Biochemist: The target is the molybdopterin synthase catalytic subunit from bacteria, with this sequence: MTSGMGAAVYFSGVVRGSEDAQPISAIEYECFRPMAEHQFHQLFDELERRWPVESVRLVHRIGVVQVNEQSLWVEVVAPHRGEAFVACQWLIDEMKRVVPIWKKPQP

The starting minibinder reads: MRERLDLRLRGDDGDVVEVEIPEELLQPGSDEVSVYFARRDRSGRLRALTRDEAERVRAAAAERLRDTGIRVVVPAPPRRRR

The predicted pose of the binder on its target:
Amino acid sequence: MTSGMGAAVYFSGVVRGSEDAQPISAIEYECFRPMAEHQFHQLFDELERRWPVESVRLVHRIGVVQVNEQSLWVEVVAPHRGEAFVACQWLIDEMKRVVPIWKKPQP
Amino acid sequence: MRERLDLRLRGDDGDVVEVEIPEELLQPGSDEVSVYFARRDRSGRLRALTRDEAERVRAAAAERLRDTGIRVVVPAPPRRRR
Repeated sequence: MTSGMGAAVYFSGVVRGSEDAQPISAIEYECFRPMAEHQFHQLFDELERRWPVESVRLVHRIGVVQVNEQSLWVEVVAPHRGEAFVACQWLIDEMKRVVPIWKKPQP
Repeated sequence: MRERLDLRLRGDDGDVVEVEIPEELLQPGSDEVSVYFARRDRSGRLRALTRDEAERVRAAAAERLRDTGIRVVVPAPPRRRR
């Protein structure tokens, strides 16, 4: 964490036991890496324009992730908790909308 | 049980770059973990890891995760075209 920052917000995305109302045992994540990299950099640029974010870390598993295991971890650091929470939520929502990480649910 | 991966290295601008991967994301079954990182630099811009920084993080992660079968991917910014 950097000096002078008052908030760090963490999010953990966990694979649930159902997808589209169907029971599953796991999700296989696939990624079109060149576009995912591009989209994340665009999202980080927008994050900077919207909030005084000091740092962002986002870690996503690729391959098979079992039910109840974490697939996503995000840290957002900012001066105050309000902007940290809002930025973190915005980033996750936008990532799910535009970044080409696809889910293949496994029965 | 594997401890979290916590990598600290000197960045290209002399500041410490610290990359953390919680142990929960280093579990069997997946073969890759993608890490995206940016921090505000002295100019006030939120800056992604440079290509050199990303390569150092990837190398350090590979050393620590030797024999696990898990690969850490640290994407670098695309090269700018002129």

Structural biologist: Every structure and binding outcome here comes from a computer prediction, not a measurement.

Biochemist: The first mutant is Glu24→Arg, in a binder loop where the glutamate rests against target Gln70. What does reversing the charge do?

Structural biologist: The modelled interaction is essentially unchanged, so the starting design remains the template. Arginine rests on Gln70 too, and that neutral partner probably cares little about charge.

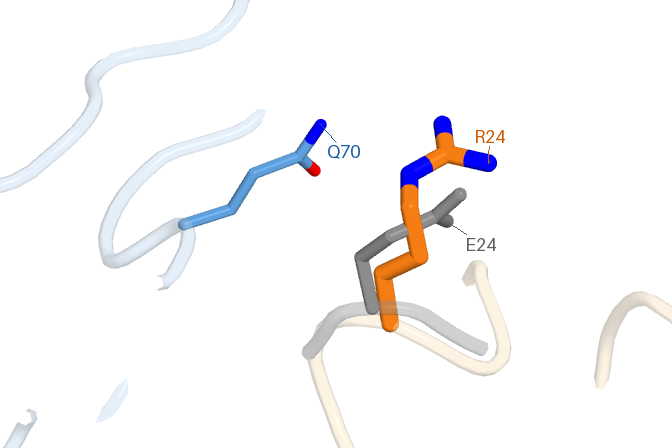
Binder Glu24→Arg beside target Gln70, with the old side chain gray, the new one orange and target residues blue. Dashes in these pictures mark polar contacts in a single prediction; the text goes by what most predictions agree on, which may be fewer bonds.

Biochemist: What about Ser30→Trp? This loop serine only grazes target Arg61, Ile62 and Val64.

Structural biologist: It is predicted to destabilize the complex severely, and we drop it. No reliable binding arrangement emerges, so I can only suggest that the large indole doesn't fit here.

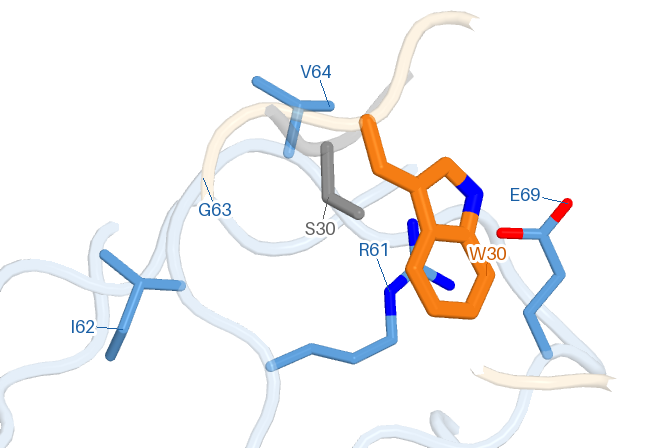
Binder Ser30→Trp near target Arg61, Ile62 and Val64.

Biochemist: In another binder loop, Pro75 lies against Glu37 of a target helix. How does Pro75→Ala fare?

Structural biologist: It outperforms in silico and becomes the template. Alanine keeps the Glu37 contact. Elsewhere, binder Leu46 gains target Val53, while binder Asp31 loses a backbone hydrogen bond to target Ile62 and binder Arg39 leaves target Ser55. Removing the ring may let the chain settle differently, but these mixed changes don't clearly explain the gain.

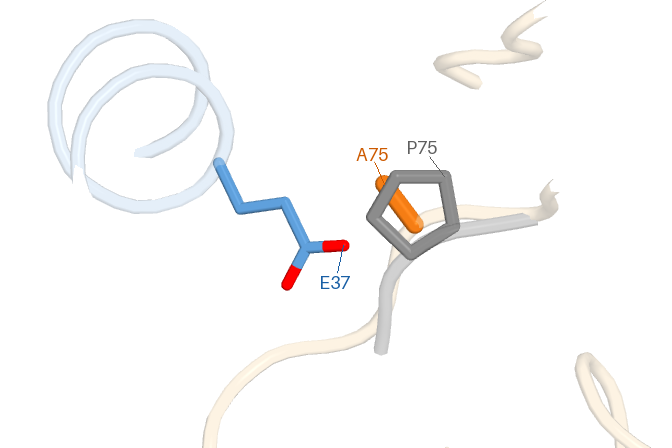
Binder Pro75→Ala beside target Glu37.

Biochemist: And Ile21→Leu, on the binder's second strand, where isoleucine hardly reaches target Val59?

Structural biologist: The modelled interaction gets weaker, and isoleucine stays. Leucine does pack against Val59, so added contact isn't enough. Perhaps the strand prefers isoleucine, as strands often favor beta-branched residues.

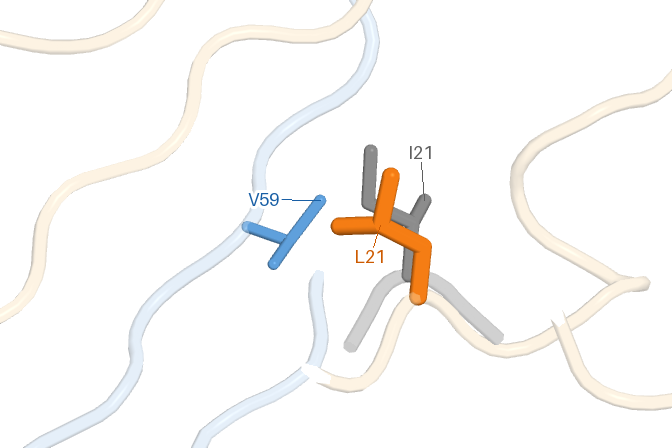
Binder Ile21→Leu near target Val59.

Biochemist: In the current template, binder Ser30 hydrogen-bonds to target Arg61. What happens with Ser30→Thr?

Structural biologist: That is predicted to strengthen binding, and it is carried forward. Threonine keeps the hydrogen bond and also packs against Arg61, as binder Val33 now does. One extra methyl group seems to improve the fit while preserving the hydroxyl, whereas tryptophan adds much more bulk and has no hydroxyl.

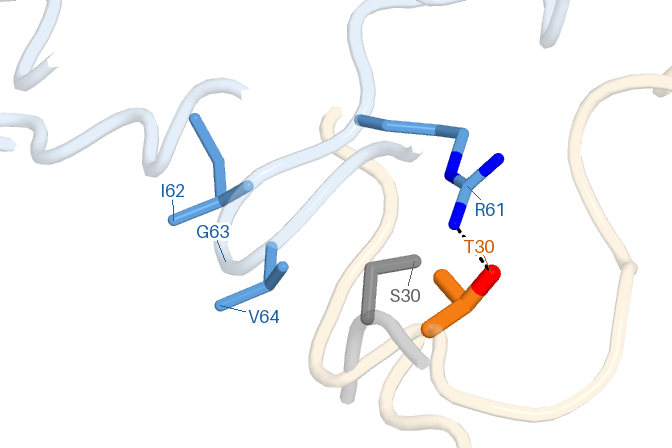
Binder Ser30→Thr near target Arg61, Ile62 and Val64.

Biochemist: Ala38, on the binder's third strand, touches target Phe44 and pairs its backbone with target Val56. What of Ala38→Met?

Structural biologist: This mutant underperforms badly in silico, so we keep alanine. Methionine retains both contacts, but binder Arg45 loses its packing on target Glu48. The longer side chain probably crowds the space by Phe44 and disturbs its neighbors.

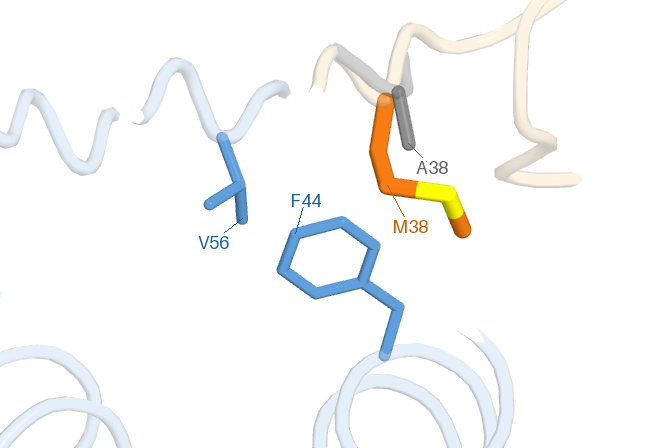
Binder Ala38→Met with target Phe44 and Val56.

Biochemist: Asp52→Glu changes a residue in the binder's helix that has no lasting contact with the target. What is the result?

Structural biologist: Predicted binding holds level, and the template stands. Glutamate finds no steady partner either, as you might expect of a conservative swap away from the interface.

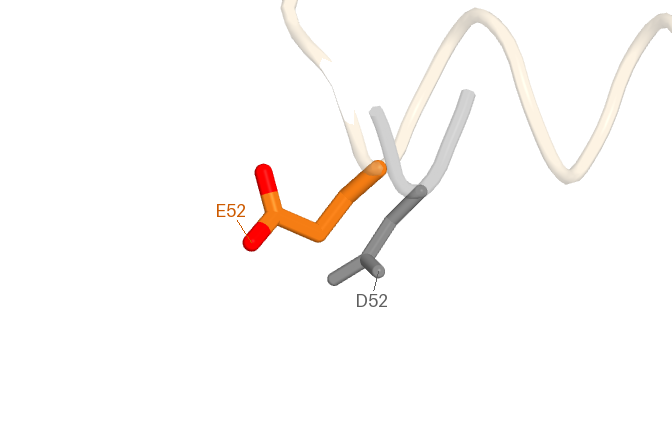
Binder Asp52→Glu, with no target residue near enough to draw.

Biochemist: Binder Pro22 sits in a loop, against target Trp73. How does Pro22→Ile do?

Structural biologist: It is predicted to weaken binding drastically and is set aside. The model can't place the binder with confidence. Proline both restrains the backbone and fits well against aromatic rings, and hydrophobicity alone may not replace that.

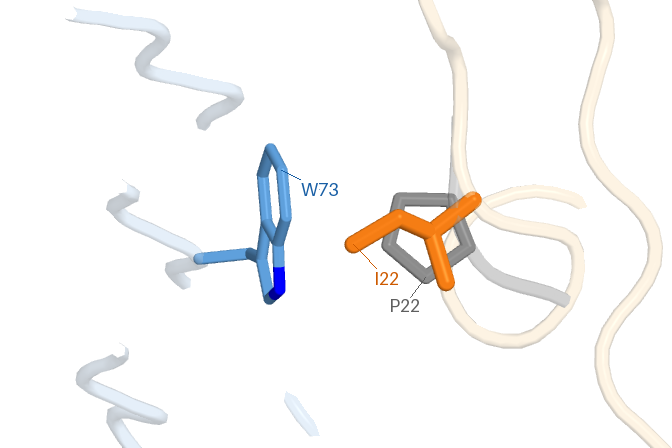
Binder Pro22→Ile beside target Trp73.

Biochemist: Next is Asp31→Tyr. This binder loop residue now just brushes target Ile62, Gly63 and Val64.

Structural biologist: The modelled interaction gets much weaker, so aspartate remains. Tyrosine packs on target Arg61, but binder Thr30 loses its hydrogen bond to that arginine and binder Val33 loses its packing there. The ring appears to displace contacts worth more than its own.

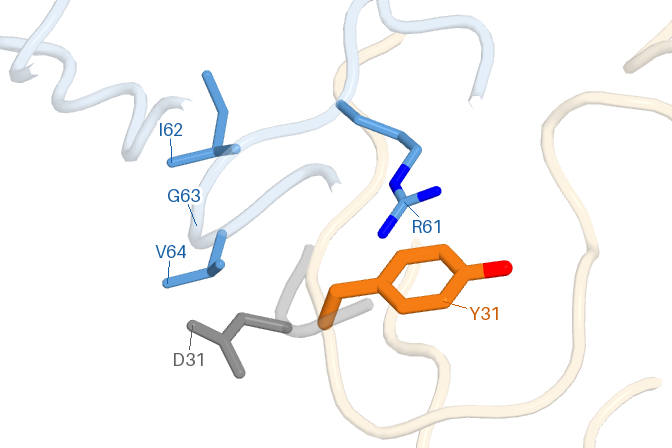
Binder Asp31→Tyr near target Arg61, Ile62, Gly63 and Val64.

Biochemist: What does Val35→Ala do, on the third strand, where the valine meets target Val59?

Structural biologist: It is predicted to destabilize the complex, and we retain valine. Alanine scarcely reaches target Leu58 and Val59. Binder Phe37 picks up contact with Val59, but that apparently can't replace the lost hydrophobic packing.

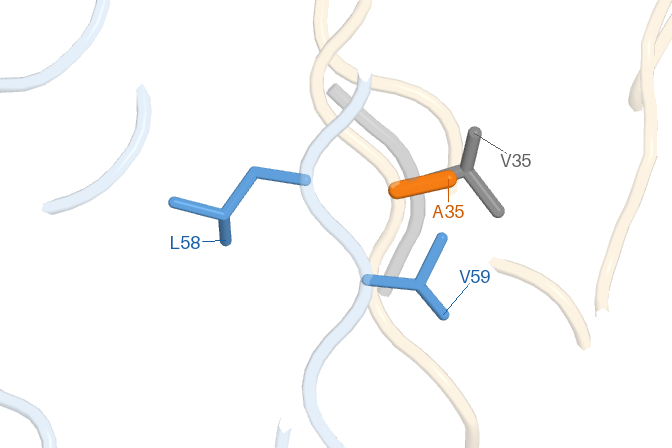
Binder Val35→Ala with target Leu58 and Val59.

Biochemist: Pro22→Tyr puts an aromatic ring where the binder's proline touches target Trp73. How does that go?

Structural biologist: It underperforms by a wide margin in silico, again without a trustworthy placement of the binder. Proline stays. With both an aliphatic and an aromatic replacement faring so poorly, its compact shape or backbone restraint is probably what matters.

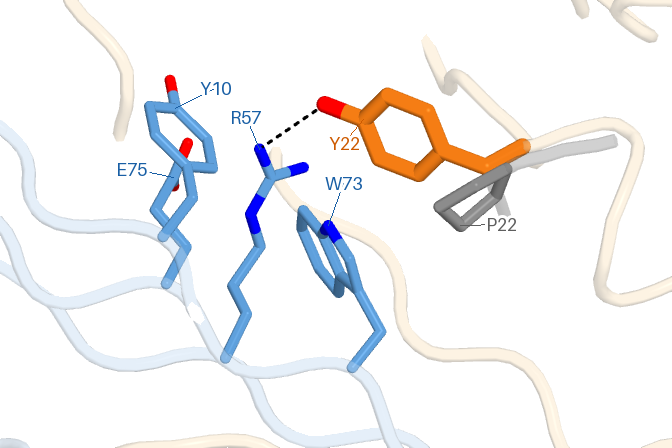
Binder Pro22→Tyr among target Tyr10, Arg57, Trp73 and Glu75.

Biochemist: Leu46, on the binder's fourth strand, packs on target Glu48 and Val53 and hydrogen-bonds to Glu48 through its backbone. What about Leu46→Arg?

Structural biologist: The mutation is predicted to weaken binding sharply and isn't kept. Arginine still packs on Glu48 and hydrogen-bonds to that residue's backbone, but forms no salt bridge and gives up Val53. Binder Arg45 also loses its packing on Glu48, and binder Glu18 its bond to target Arg57. The site seems to suit a nonpolar side chain despite the nearby acid.

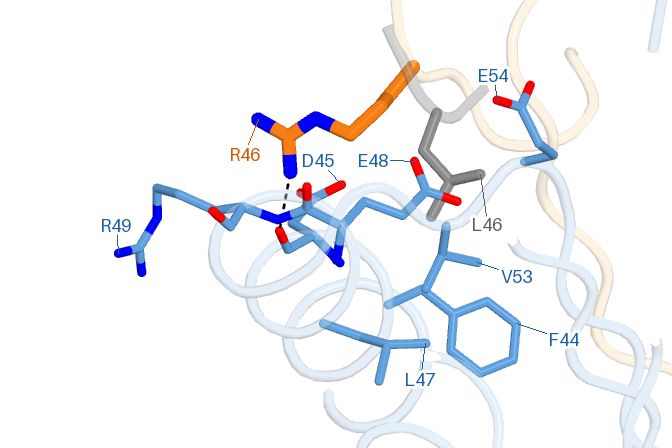
Binder Leu46→Arg near target Phe44, Glu48 and Val53.

Biochemist: Take Glu18→Ser, on the second strand. The glutamate's backbone hydrogen-bonds to target Arg57.

Structural biologist: It performs about equally in silico, leaving the template as it is. Serine makes the same bond, presumably because a backbone contact doesn't need a particular side chain.

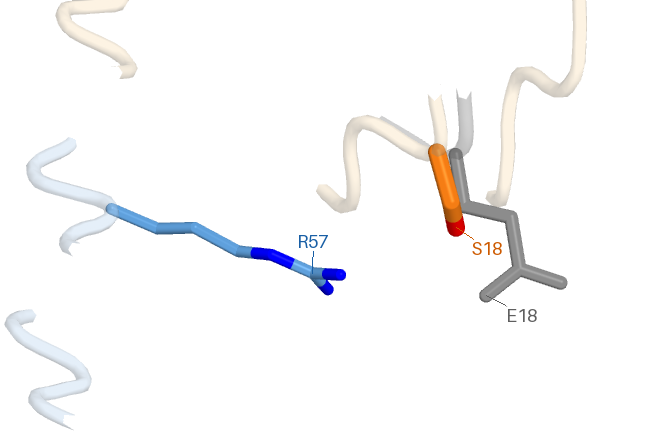
Binder Glu18→Ser beside target Arg57.

Biochemist: Binder Phe37, on the third strand, leans on target Arg57. What comes of Phe37→Gln?

Structural biologist: The modelled interaction gets much stronger, and this mutant becomes the template. Glutamine still packs on Arg57, while binder Glu18 loses its backbone bond to that residue. A flexible polar side chain may suit the charged surroundings better than a phenyl ring, though the contacts don't explain so large a gain.

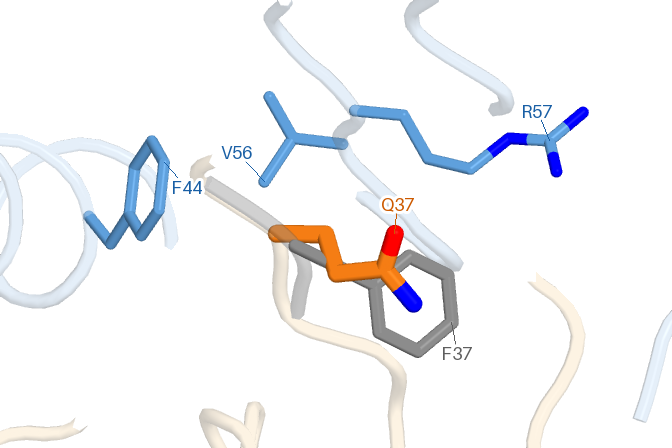
Binder Phe37→Gln with target Phe44, Val56 and Arg57.

Biochemist: And Leu25→Ile? That binder loop leucine nestles among target Val59, Arg61, Gln70 and Trp73.

Structural biologist: Predicted stability is much the same, so leucine stays. Isoleucine keeps those partners and adds target Ser71 and Leu72, while binder Val35 loses target Val59. The changes may offset each other, with either isomer filling the patch adequately.

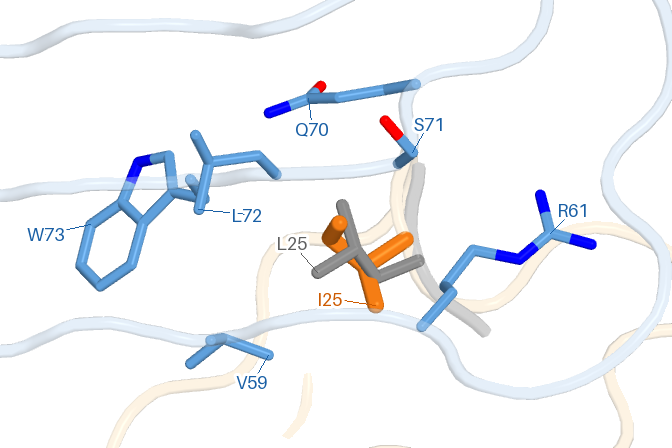
Binder Leu25→Ile among target Val59, Arg61, Gln70, Ser71, Leu72 and Trp73.

Biochemist: On the third strand, Ser34 pairs its backbone with target His60. What does Ser34→Gln do?

Structural biologist: It makes no real difference in silico and isn't adopted. Glutamine preserves the pairing and reaches target Cys31 and Ile62. The backbone probably does most of the work here.

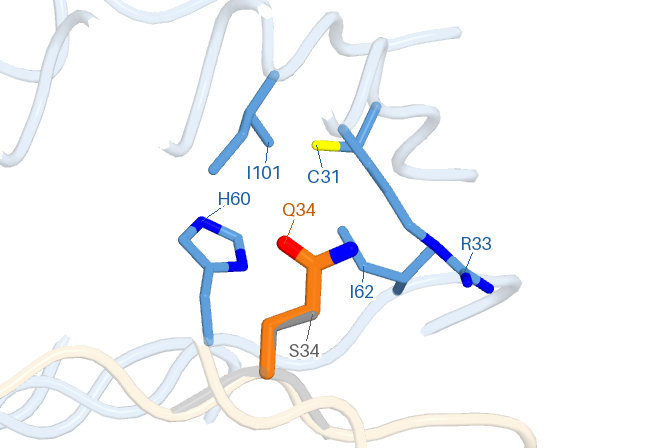
Binder Ser34→Gln near target Cys31, His60 and Ile62.

Biochemist: How about Pro77→Tyr, in the loop near the binder's C-terminus, where proline touches target His41?

Structural biologist: The modelled interaction is neither stronger nor weaker, and we keep proline. Tyrosine packs on target His41 and Glu37 and hydrogen-bonds to the Glu37 backbone, while binder Leu46 gains target Phe44. There seems to be room for the ring, but the contacts don't show why it brings no benefit.

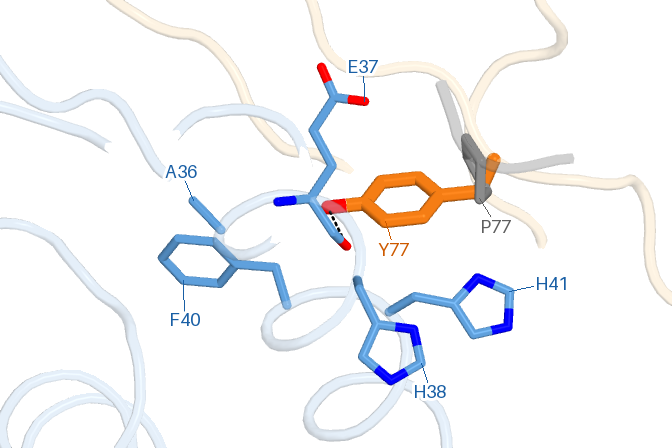
Binder Pro77→Tyr beside target Glu37 and His41.

Biochemist: Binder Glu20, on the second strand, forms a salt bridge with target Arg57 and packs on target Trp73. What happens with Glu20→Gln?

Structural biologist: Predicted binding hardly moves, and the template is unchanged. Glutamine keeps the Trp73 contact without the salt bridge, suggesting that the charge pair contributes little overall.

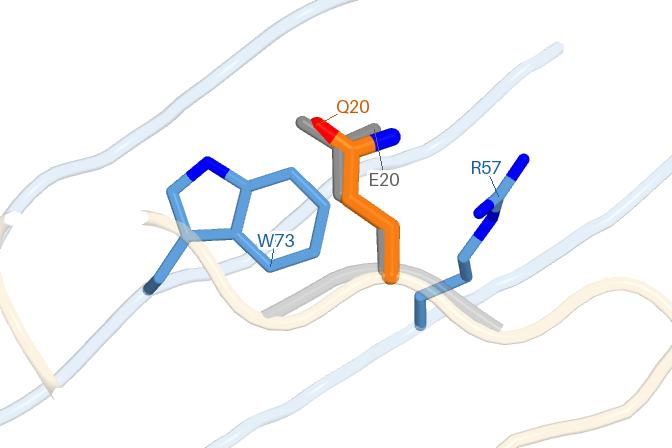
Binder Glu20→Gln with target Arg57 and Trp73.

Biochemist: Which design comes out best overall?

Structural biologist: The one carrying Ser30→Thr/Phe37→Gln/Pro75→Ala. It far outperforms the starting design in silico, and its interface is predicted with confidence. Its sequence is: MRERLDLRLRGDDGDVVEVEIPEELLQPGTDEVSVYQARRDRSGRLRALTRDEAERVRAAAAERLRDTGIRVVVAAPPRRRR

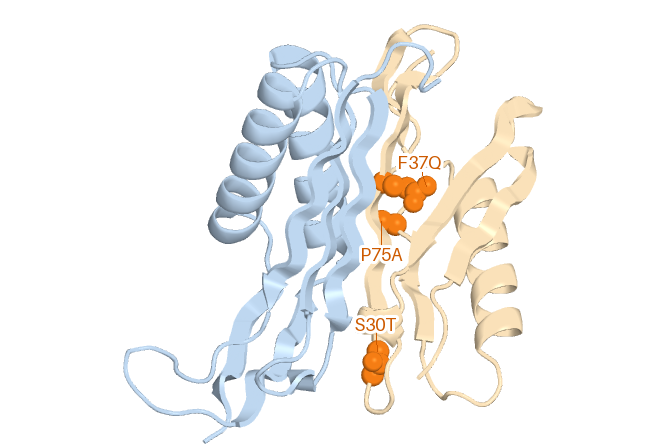
The final complex, with the target pale blue, the binder pale orange and the changed side chains as orange spheres.

Biochemist: So what does this target want from a binder?

Structural biologist: The predictions favor a strand paired along the target's own, with binder Glu32, Ser34, Tyr36, Ala38 and Arg40 making backbone bonds to target Ile62, His60, Leu58, Val56 and Glu54, respectively. Binder Tyr36 also lies against target Phe40 and Phe44, and binder Glu32, Arg40 and Arg45 form salt bridges with target Arg33, Glu54 and Glu48, though none of those side chains is tested by mutation.

On that strand, the modelled preferences are valine at 35 against target Val59, polar glutamine at 37 against target Arg57, and small alanine at 38 against target Phe44. Around it, they are proline at 22 on target Trp73, isoleucine at 21, leucine or isoleucine at 25, threonine at 30 beside target Arg61, leucine at 46 and alanine at 75. Binder positions 18, 20, 24, 34, 52 and 77 tolerate the one substitution tried at each.

The predictions argue against bulky side chains at binder positions 30, 31 and 38, replacing Pro22, shrinking Val35 and putting arginine at 46. They favor a close fit around the paired strand over simply adding contacts.